User: Which surface of the pyocin activator protein PrtN does this antibody Fv cover?

Target sequence: MQPVLMEKIMNTLFLLMAEFNTPNIELSAVSQKYFGMSPATAEAKANACKLPVPTYRIGTSQKAKRCINIQDLAEYIDKRREEGRAEWEQVRTVKQKDKEHH

Starting Fv: VH: EVQLVESGGGLVQPGGSLRLSCAASGFTLSNYVIHWVRQAPGKGLEWVAYISADAGVTYYADSVKGRFTISADTSKNTAYLQMNSLRAEDTAVYYCARLEVDIEGFSLYFDYWGQGTLVTVSS VL: DIQMTQSPSSLSASVGDRVTITCRASQSVSSWLAWYQQKPGKAPKLLIYSVSTLQSGVPSRFSGSRSGTDFTLTISSLQPEDFATYYCQQFHGGRSTFGQGTKVEIK

Structure prediction before any mutation:
């Protein structure tokens, strides 16, 4: 699992680097597309430590934008993909068995 | 051992077509982003296209967009570059290269290259 | 688009010389710069990635550094096998951009 996971993270990581061009991605830039929530909702969940990835601010200003790390986002995406694949494969297996016993 | 081997180069007339192959060994091609980079005789390196077969994503340089198509056959561990409507300016050695990501340095670079295959577009 | 302006375009040097090659980015990105060596008829070979990290098997006479948008490749004592063309490379917006190249020739 680890070698395959490491290789898949590299694909996802490259694609995110091409999209964002920064390791420090503003939370507002990804909240809708990758977390399915408004920027305001994502900010509130981040304040409560309820997002699926850690967040942080760059710099010392209180007005600094909240960011997420590009590698953490890539790992989250790949984890969700693997969960979806496993569920999809299990449903296919049940359908195969039902047809064989028909 | 990681290897990339290009093939399919040759002489073709302007307006013609050619398909290049990049056969990978020592790693699973669909787990990496594969790039094509070309070099005209006596000139520098020019990026052409990339494919992430796992993600189903392709991207092209403006100079070839609409004329070239990059693809992969995961069962053969091979990437392809279909080149249509070829022009004299497409004359080059074509390399395929594997993209590596350095997470700590936030860097992208080509760690393995094929030997190249020559495409000559001439009347 | 990021442009990479490499200088000089060529230079002549003797074995043992210190050689410096500069690559300037039109705008700065973190540490996305790599250096490649290419000999005639051969594929490029990675020397340095992440600005200053030597690839495995690359001699320690090669070094890389950065000052703002200027990136420098240095060969501290040129050897006969170092006569080649050198390219810098970076990514931005999903595009790879190479410098124009610097040919290092024997004097």
């Amino acid at each position: 699992m680890q070698p395959v996971l490491m290789e898949k993270i590299m694909n996802t990581l490259f694609l995110l680097m091409a999209e964002f061009n920064t390791p420090n991605i503003e939370l507002s830039a990804v909240s809708q597309k990758y977390f399915g929530m408004s920027p305001a909702t994502a900010e509130a969940k981040a304040n409560a430590c309820k997002l699926p990835v850690p967040t942080y601010r760059i710099g010392t200003s209180q007005k600094a934008k909240r960011c997420i790390n590009i590698q953490d986002l890539a790992e989250y995406i790949d984890k969700r993909r693997e969960e979806g694949r496993a569920e999809w494969e299990q449903v296919r297996t049940v359908k195969q068995k039902d047809k064989e016993h028909h | 051992e990681v290897q990339l081997v290009e093939s399919g180069g040759g002489l073709v007339q302007p307006g013609g077509s050619l398909r290049l192959s990049c056969a990978a060994s020592g790693f699973t091609l669909s787990n990496y982003v594969i790039h094509w980079v070309r070099q005209a005789p006596g000139k520098g390196l020019e990026w052409v296209a990339y494919i992430s077969a796992d993600a189903g994503v392709t991207y092209y340089a403006d100079s070839v967009k609409g004329r070239f198509t990059i693809s992969a056959d995961t069962s053969k561990n091979t990437a392809y570059l279909q080149m249509n409507s070829l022009r004299a300016e497409d004359t080059a050695v074509y390399y395929c290269a594997r993209l590596e990501v350095d997470i700590e340095g936030f860097s992208l670079y080509f760690d393995y290259w094929g030997q190249g295959t020559l495409v000559t577009v001439s009347s | 688009d990021i442009q990479m302006t490499q200088s000089p375009s060529s230079l002549s040097a003797s074995v043992g010389d210190r050689v410096t090659i500069t690559c300037r980015a039109s705008q700065s990105v973190s540490s996305w710069l790599a250096w490649y060596q290419q000999k005639p008829g051969k594929a490029p070979k990675l020397l340095i990635y992440s600005v200053s990290t030597l690839q495995s098997g690359v001699p320690s006479r090669f070094s890389g550094s950065r000052s703002g948008t200027d990136f420098t490749l240095t060969i501290s004592s040129l050897q006969p096998e170092d006569f080649a063309t050198y390219y810098c490379q970076q990514f931005h917006g999903g595009r790879s951009t190479f410098g124009q190249g610097t040919k290092v020739e024997i004097k």

Expert: It covers a largely hydrophobic helical face that includes PrtN's Met10, Phe14, Leu15 and Met17, along with the polar Glu7 and Asn11. It also reaches the loop from Asn21 to Pro23 and, farther along the chain, Ile70, Gln71 and Arg81. Every structure and binding effect here is computed, not measured.

Numbering is sequential along each chain. Antibody residues are marked VH or VL, and all others are PrtN's. Each variant is compared with the parent sequence, meaning the best design so far.

User: VL Trp32, in CDR-L1, has no stable contact with the target. How would you describe the impact of VL W32M on binding?

Expert: Positive, the predictions say, so this variant becomes the parent sequence. The methionine packs against Met17, although VL Phe91 lets go of Phe14 and VL His92 of Asn21. A flexible side chain probably reaches this hydrophobic spot more easily than a rigid ring.

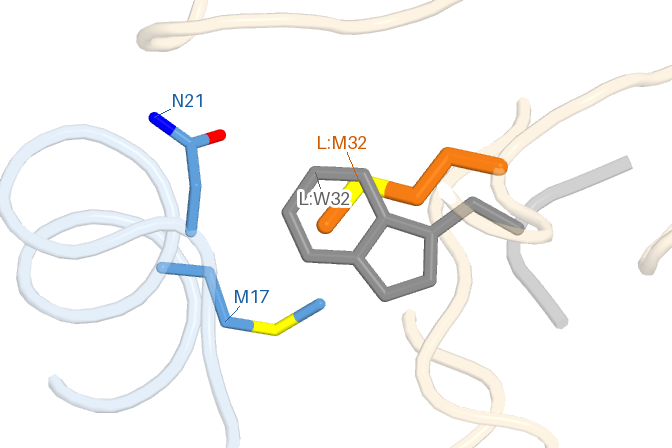
VL W32M near Met17 and Asn21, with the old side chain gray, the new one orange and target residues blue. These views use one predicted model apiece and draw its polar contacts as dashes; the description keeps to bonds found in a majority of the models.

User: VL Gly94, in CDR-L3, just grazes Phe14 and Ala18. Does the VL G94Y variant outperform the parent sequence?

Expert: No, it is predicted to underperform. The Fv takes a different pose, with the tyrosine against Ala86. The original arrangement may have no room for the ring.

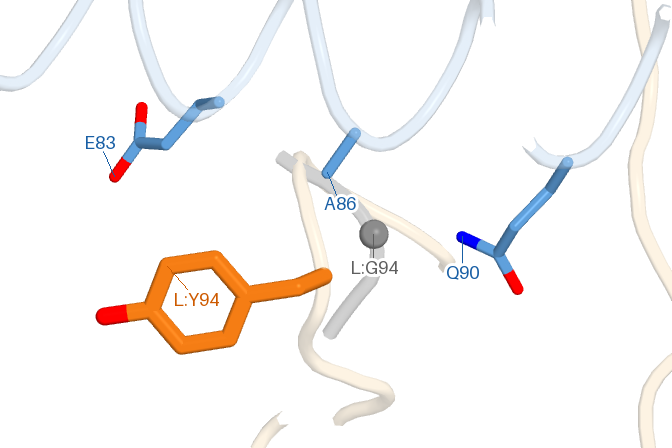
VL G94Y with Glu83, Ala86 and Gln90, the earlier binder overlaid on the variant's pose.

User: VH Ser52, in CDR-H2, hydrogen-bonds to Asn11. Does VH S52V lose or gain affinity?

Expert: It gains predicted affinity and joins VL W32M in the parent sequence. Valine gives up the hydrogen bond but nestles against Asn11, Phe14 and Leu15. VL His92 regains Asn21, while VH Val33 leaves Asn11. With such hydrophobic neighbors, a compact nonpolar group seems worth more than the hydroxyl.

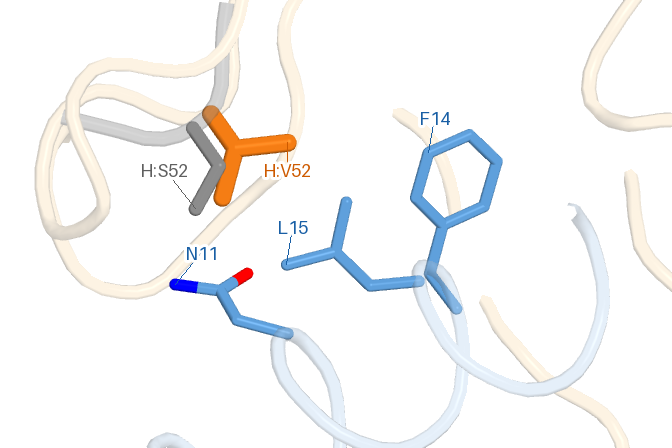
VH S52V with Asn11, Phe14 and Leu15.

User: VL Gly94 still only skims Phe14 and Ala18. Is it correct to say that VL G94S outperforms the parent sequence?

Expert: No, it underperforms in the predictions. Serine hardly reaches Ala18, and the backbone hydrogen bond from VL Gly93 to Asn21 disappears. Since even a small side chain costs something, the loop may need a backbone shape that glycine adopts most easily.

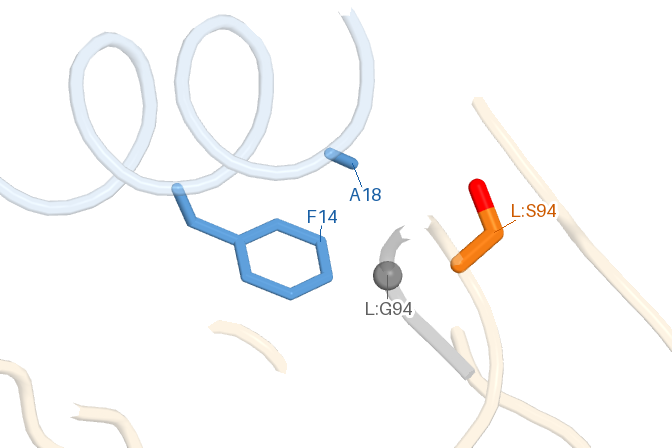
VL G94S with Phe14 and Ala18.

User: VH Ile103, in CDR-H3, rests on Met10 and Leu13. What impact does VH I103V have?

Expert: A negligible one, by prediction, so isoleucine stays. Valine keeps Met10 and drops Leu13, which suggests that the extra reach contributes little.

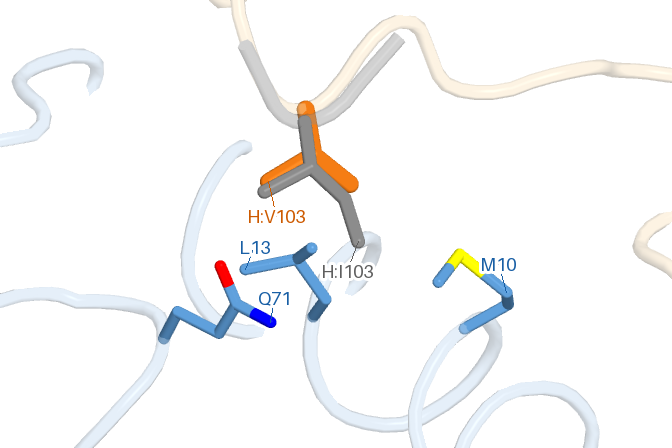
VH I103V with Met10, Leu13 and Gln71.

User: VH Leu99, also in CDR-H3, lies against Phe14. Does VH L99T bind better than the parent sequence?

Expert: No, they are expected to perform alike, and leucine is retained. Threonine also meets Phe14, so a smaller, partly polar residue apparently suffices.

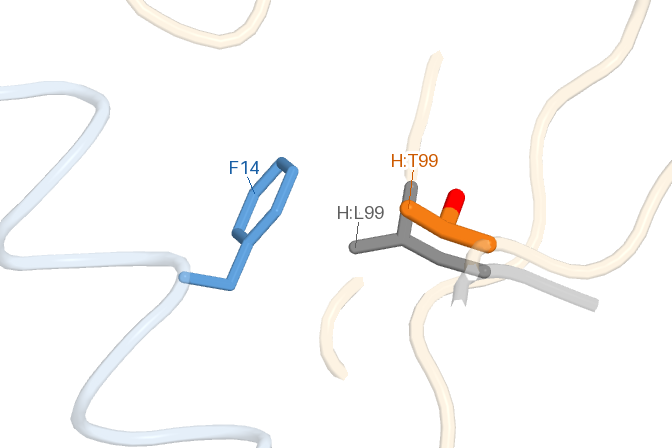
VH L99T with Phe14.

User: Does VL G94F, replacing the glycine that brushes Phe14 and Ala18, lose or gain affinity?

Expert: It loses a great deal of predicted affinity. The ring packs on Ala18, and hydrogen bonds appear from the backbones of VH Tyr32 and VH Val33 to Asn11 and from VL His92 to Asn21. However, VL Met32 loses Met17, and VL Gly93 loses its bond to Asn21. Accommodating the ring probably disturbs the surrounding fit more than the new contacts can repay.

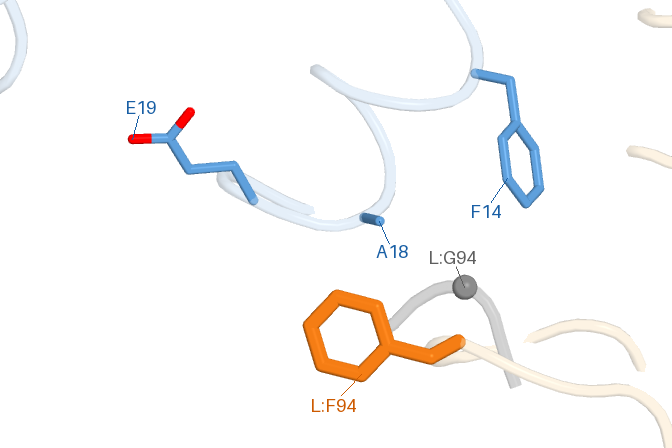
VL G94F with Phe14, Ala18 and Glu19.

User: VH Val52 sits against Asn11, Phe14 and Leu15. Would it be accurate to say that VH V52Q beats the parent sequence?

Expert: No, its computed binding is weaker. Glutamine touches Asn11 and hydrogen-bonds to it, as serine did, but abandons Phe14 and Leu15. Both polar residues trail valine, which points to hydrophobic packing as this position's main contribution.

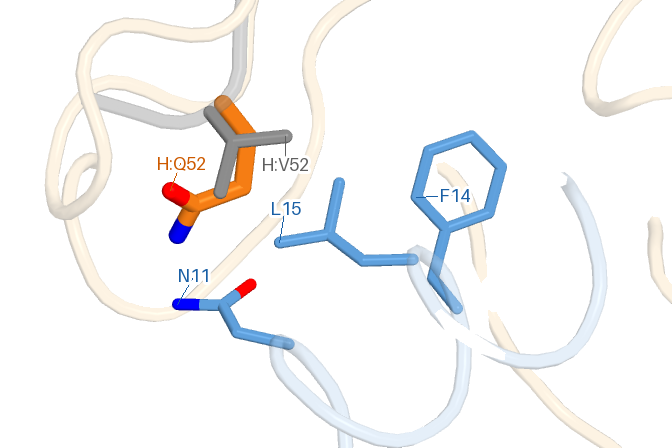
VH V52Q with Asn11, Phe14 and Leu15.

User: VH Phe106, in CDR-H3, spans Met17, Asn21, Thr22, Pro23 and Ile70. How does VH F106G affect binding?

Expert: Negatively, according to the predictions. Glycine makes only glancing contact with Met17 and Pro23. VL Met32 picks up Asn21, but that seemingly cannot replace a ring filling the space between helix and loop.

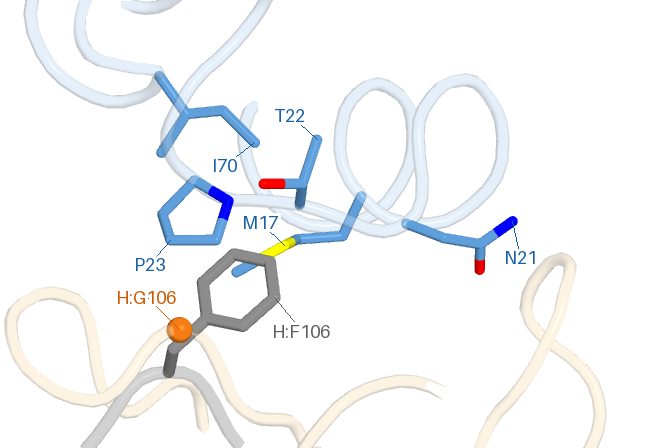
VH F106G with Met17, Asn21, Thr22, Pro23 and Ile70.

User: VH Asn31, in CDR-H1, leans on Glu7 and hydrogen-bonds to it. Does VH N31S outperform the parent sequence?

Expert: No, the two are predicted to perform alike, and asparagine remains. Serine loses Glu7 and only grazes Asn11. The bond to Glu7 may be worth little because water can satisfy the same groups.

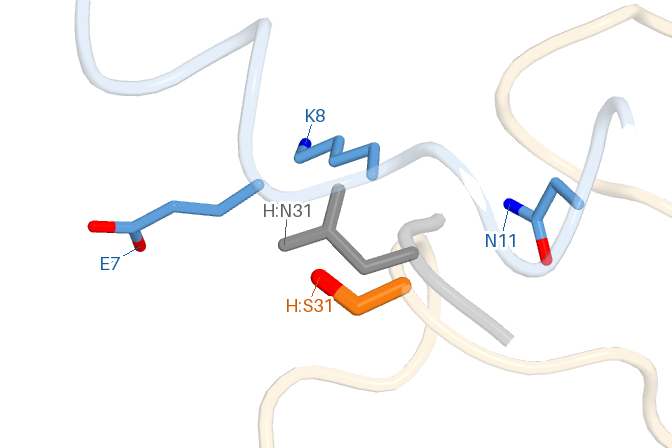
VH N31S with Glu7, Lys8 and Asn11.

User: VH Tyr50, in CDR-H2, packs against Phe14. Does affinity fall or rise with VH Y50K?

Expert: Predicted affinity falls sharply. The variant cannot be placed reliably on the target, so its contacts offer no explanation. One plausible cause is the exchange of an aromatic partner for a charge beside hydrophobic Phe14.

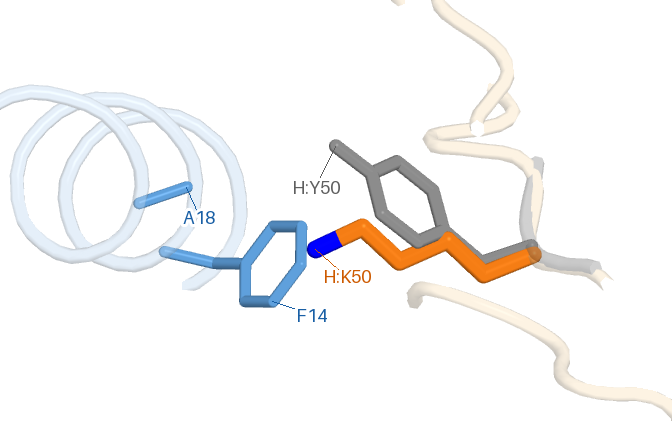
VH Y50K with Phe14 and Ala18, the variant overlaid on the earlier design's pose.

User: VH Ala55, in CDR-H2, is only just within reach of Leu15. Is it correct that VH A55G outperforms the parent sequence?

Expert: No, predicted performance is on par, so alanine stays. Glycine has no lasting target contact, and the lost methyl group was probably too peripheral to matter.

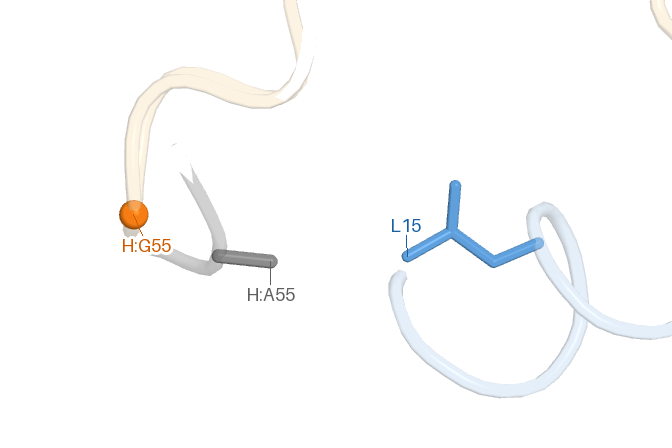
VH A55G with Leu15.

User: VL Gly93, in CDR-L3, hydrogen-bonds to Asn21 through its backbone. How would you describe the impact of VL G93F?

Expert: Positive in the predictions, and the swap enters the parent sequence. The backbone bond survives, and the ring spreads over Ala18, Glu19, Phe20 and Asn21, though VL His92 stops packing on Asn21. Unlike its neighbor VL Gly94, this position appears to have room for a ring, which covers more of the helix's end.

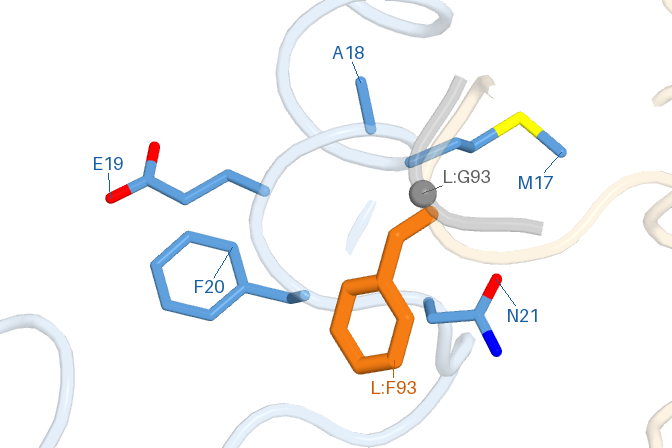
VL G93F with Met17, Ala18, Glu19, Phe20 and Asn21.

User: In this parent sequence, VH Ile103 packs only on Met10. Does VH I103V outperform it?

Expert: No, the predictions again put them level, and isoleucine is kept. Valine touches Met10, Leu13 and Gln71 this time. These contacts vary with little effect, so the region seems loosely constrained.

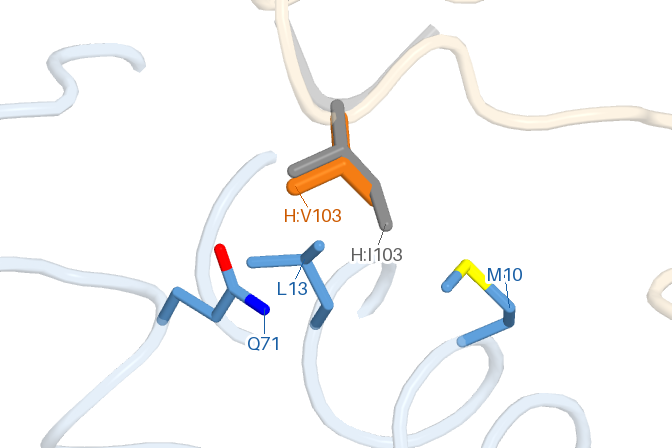
VH I103V with Met10, Leu13 and Gln71.

User: VH Phe106 still covers Met17, Asn21, Thr22, Pro23 and Ile70. Does VH F106I lose or gain affinity?

Expert: It is expected to lose affinity. Isoleucine holds Met17, Pro23 and Ile70 but misses Asn21 and Thr22. Nearby, VH Leu108 loses Met17, VH Ile103 moves from Met10 to Gln71, and VH Tyr32 picks up Met10. Together with the glycine variant, this suggests that the site needs the ring's breadth as well as its hydrophobicity.

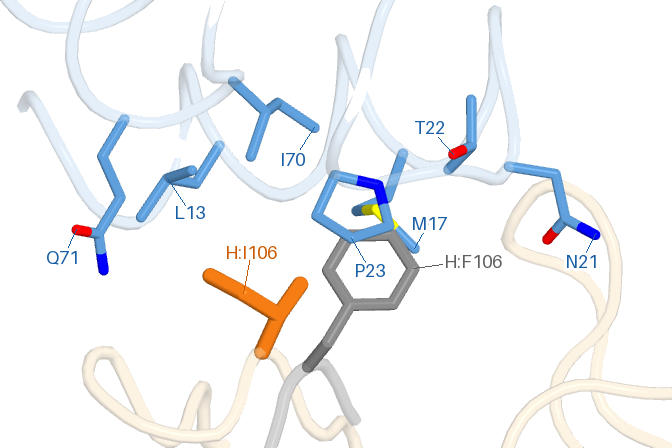
VH F106I with Leu13, Met17, Asn21, Thr22, Pro23, Ile70 and Gln71.

User: VH Asn31 retains its packing and hydrogen bond with Glu7. Is it fair to say that VH N31Y outperforms the parent sequence?

Expert: No, computed binding is on par, so the swap is not carried forward. Tyrosine lies against Val4 and Glu7 without the hydrogen bond. With serine also neutral, this looks like a tolerant position at the rim.

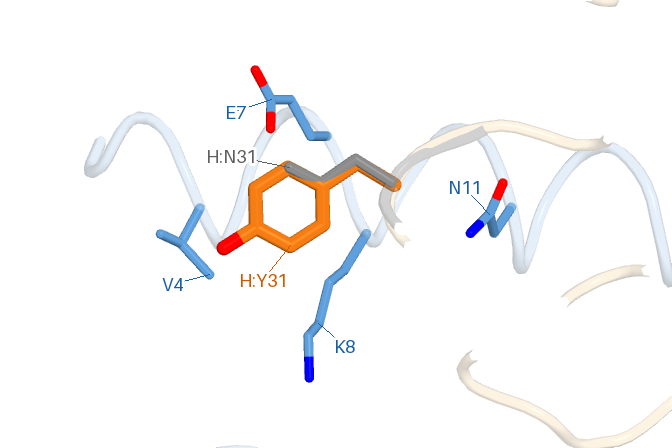
VH N31Y with Val4, Glu7, Lys8 and Asn11.

User: VL Gly94 now lightly touches Phe14, Met17 and Ala18. What is the impact of VL G94I?

Expert: Strongly negative, by prediction. Isoleucine packs on Ala18, and VH Ile103 loses Met10, changes that hardly explain so large a drop. Every replacement tried here does worse, consistent with a tight spot or a turn that requires glycine.

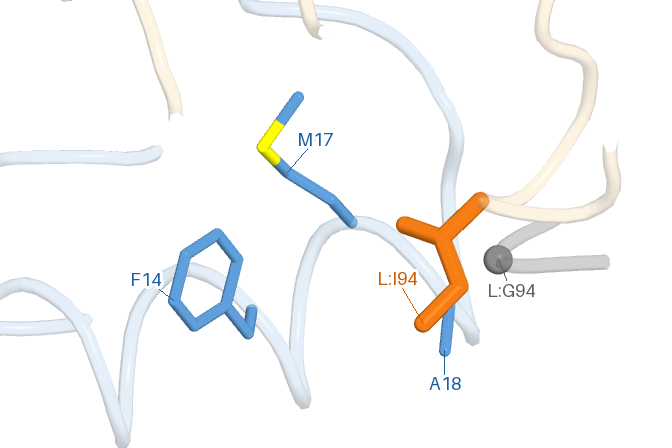
VL G94I with Phe14, Met17 and Ala18.

User: Which design comes out best overall?

Expert: The one combining VL W32M, VH S52V and VL G93F. It is predicted to bind far better than the starting Fv, and its interface is modelled with confidence.

Final Fv: VH: EVQLVESGGGLVQPGGSLRLSCAASGFTLSNYVIHWVRQAPGKGLEWVAYIVADAGVTYYADSVKGRFTISADTSKNTAYLQMNSLRAEDTAVYYCARLEVDIEGFSLYFDYWGQGTLVTVSS VL: DIQMTQSPSSLSASVGDRVTITCRASQSVSSMLAWYQQKPGKAPKLLIYSVSTLQSGVPSRFSGSRSGTDFTLTISSLQPEDFATYYCQQFHFGRSTFGQGTKVEIK

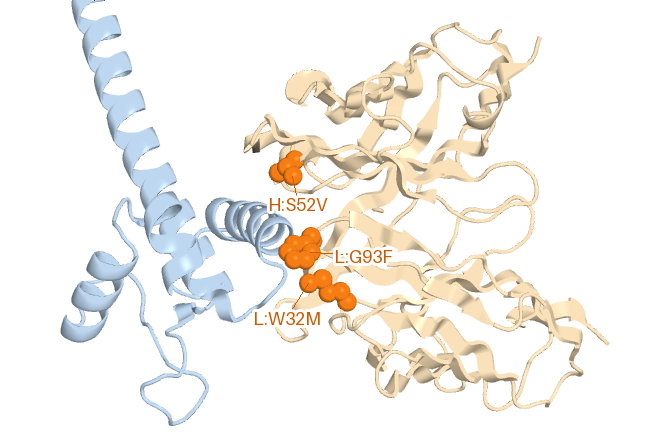
The whole final complex, with PrtN pale blue, the Fv pale orange and the side chains that differ from the start as orange spheres.

User: What does this target want from a binder?

Expert: The predictions favor hydrophobic cover along the helix and into the following loop. Phe14 is surrounded by VH Val33, Tyr50, Val52, Leu99 and Leu108, with a compact nonpolar side chain preferred at VH 52 and tyrosine much preferred to lysine at VH 50. Met17 suits a flexible methionine at VL 32. Aromatic rings do best at VH 106, bridging Met17, the loop and Ile70, and at VL 93, covering Ala18 through Asn21 while the backbone bonds to Asn21.

VH positions 31, 55, 99 and 103 tolerate the swaps tried, without a predicted gain. The predictions argue against polar residues at VH 52, a positive charge at VH 50, shrinking VH Phe106, and replacing VL Gly94.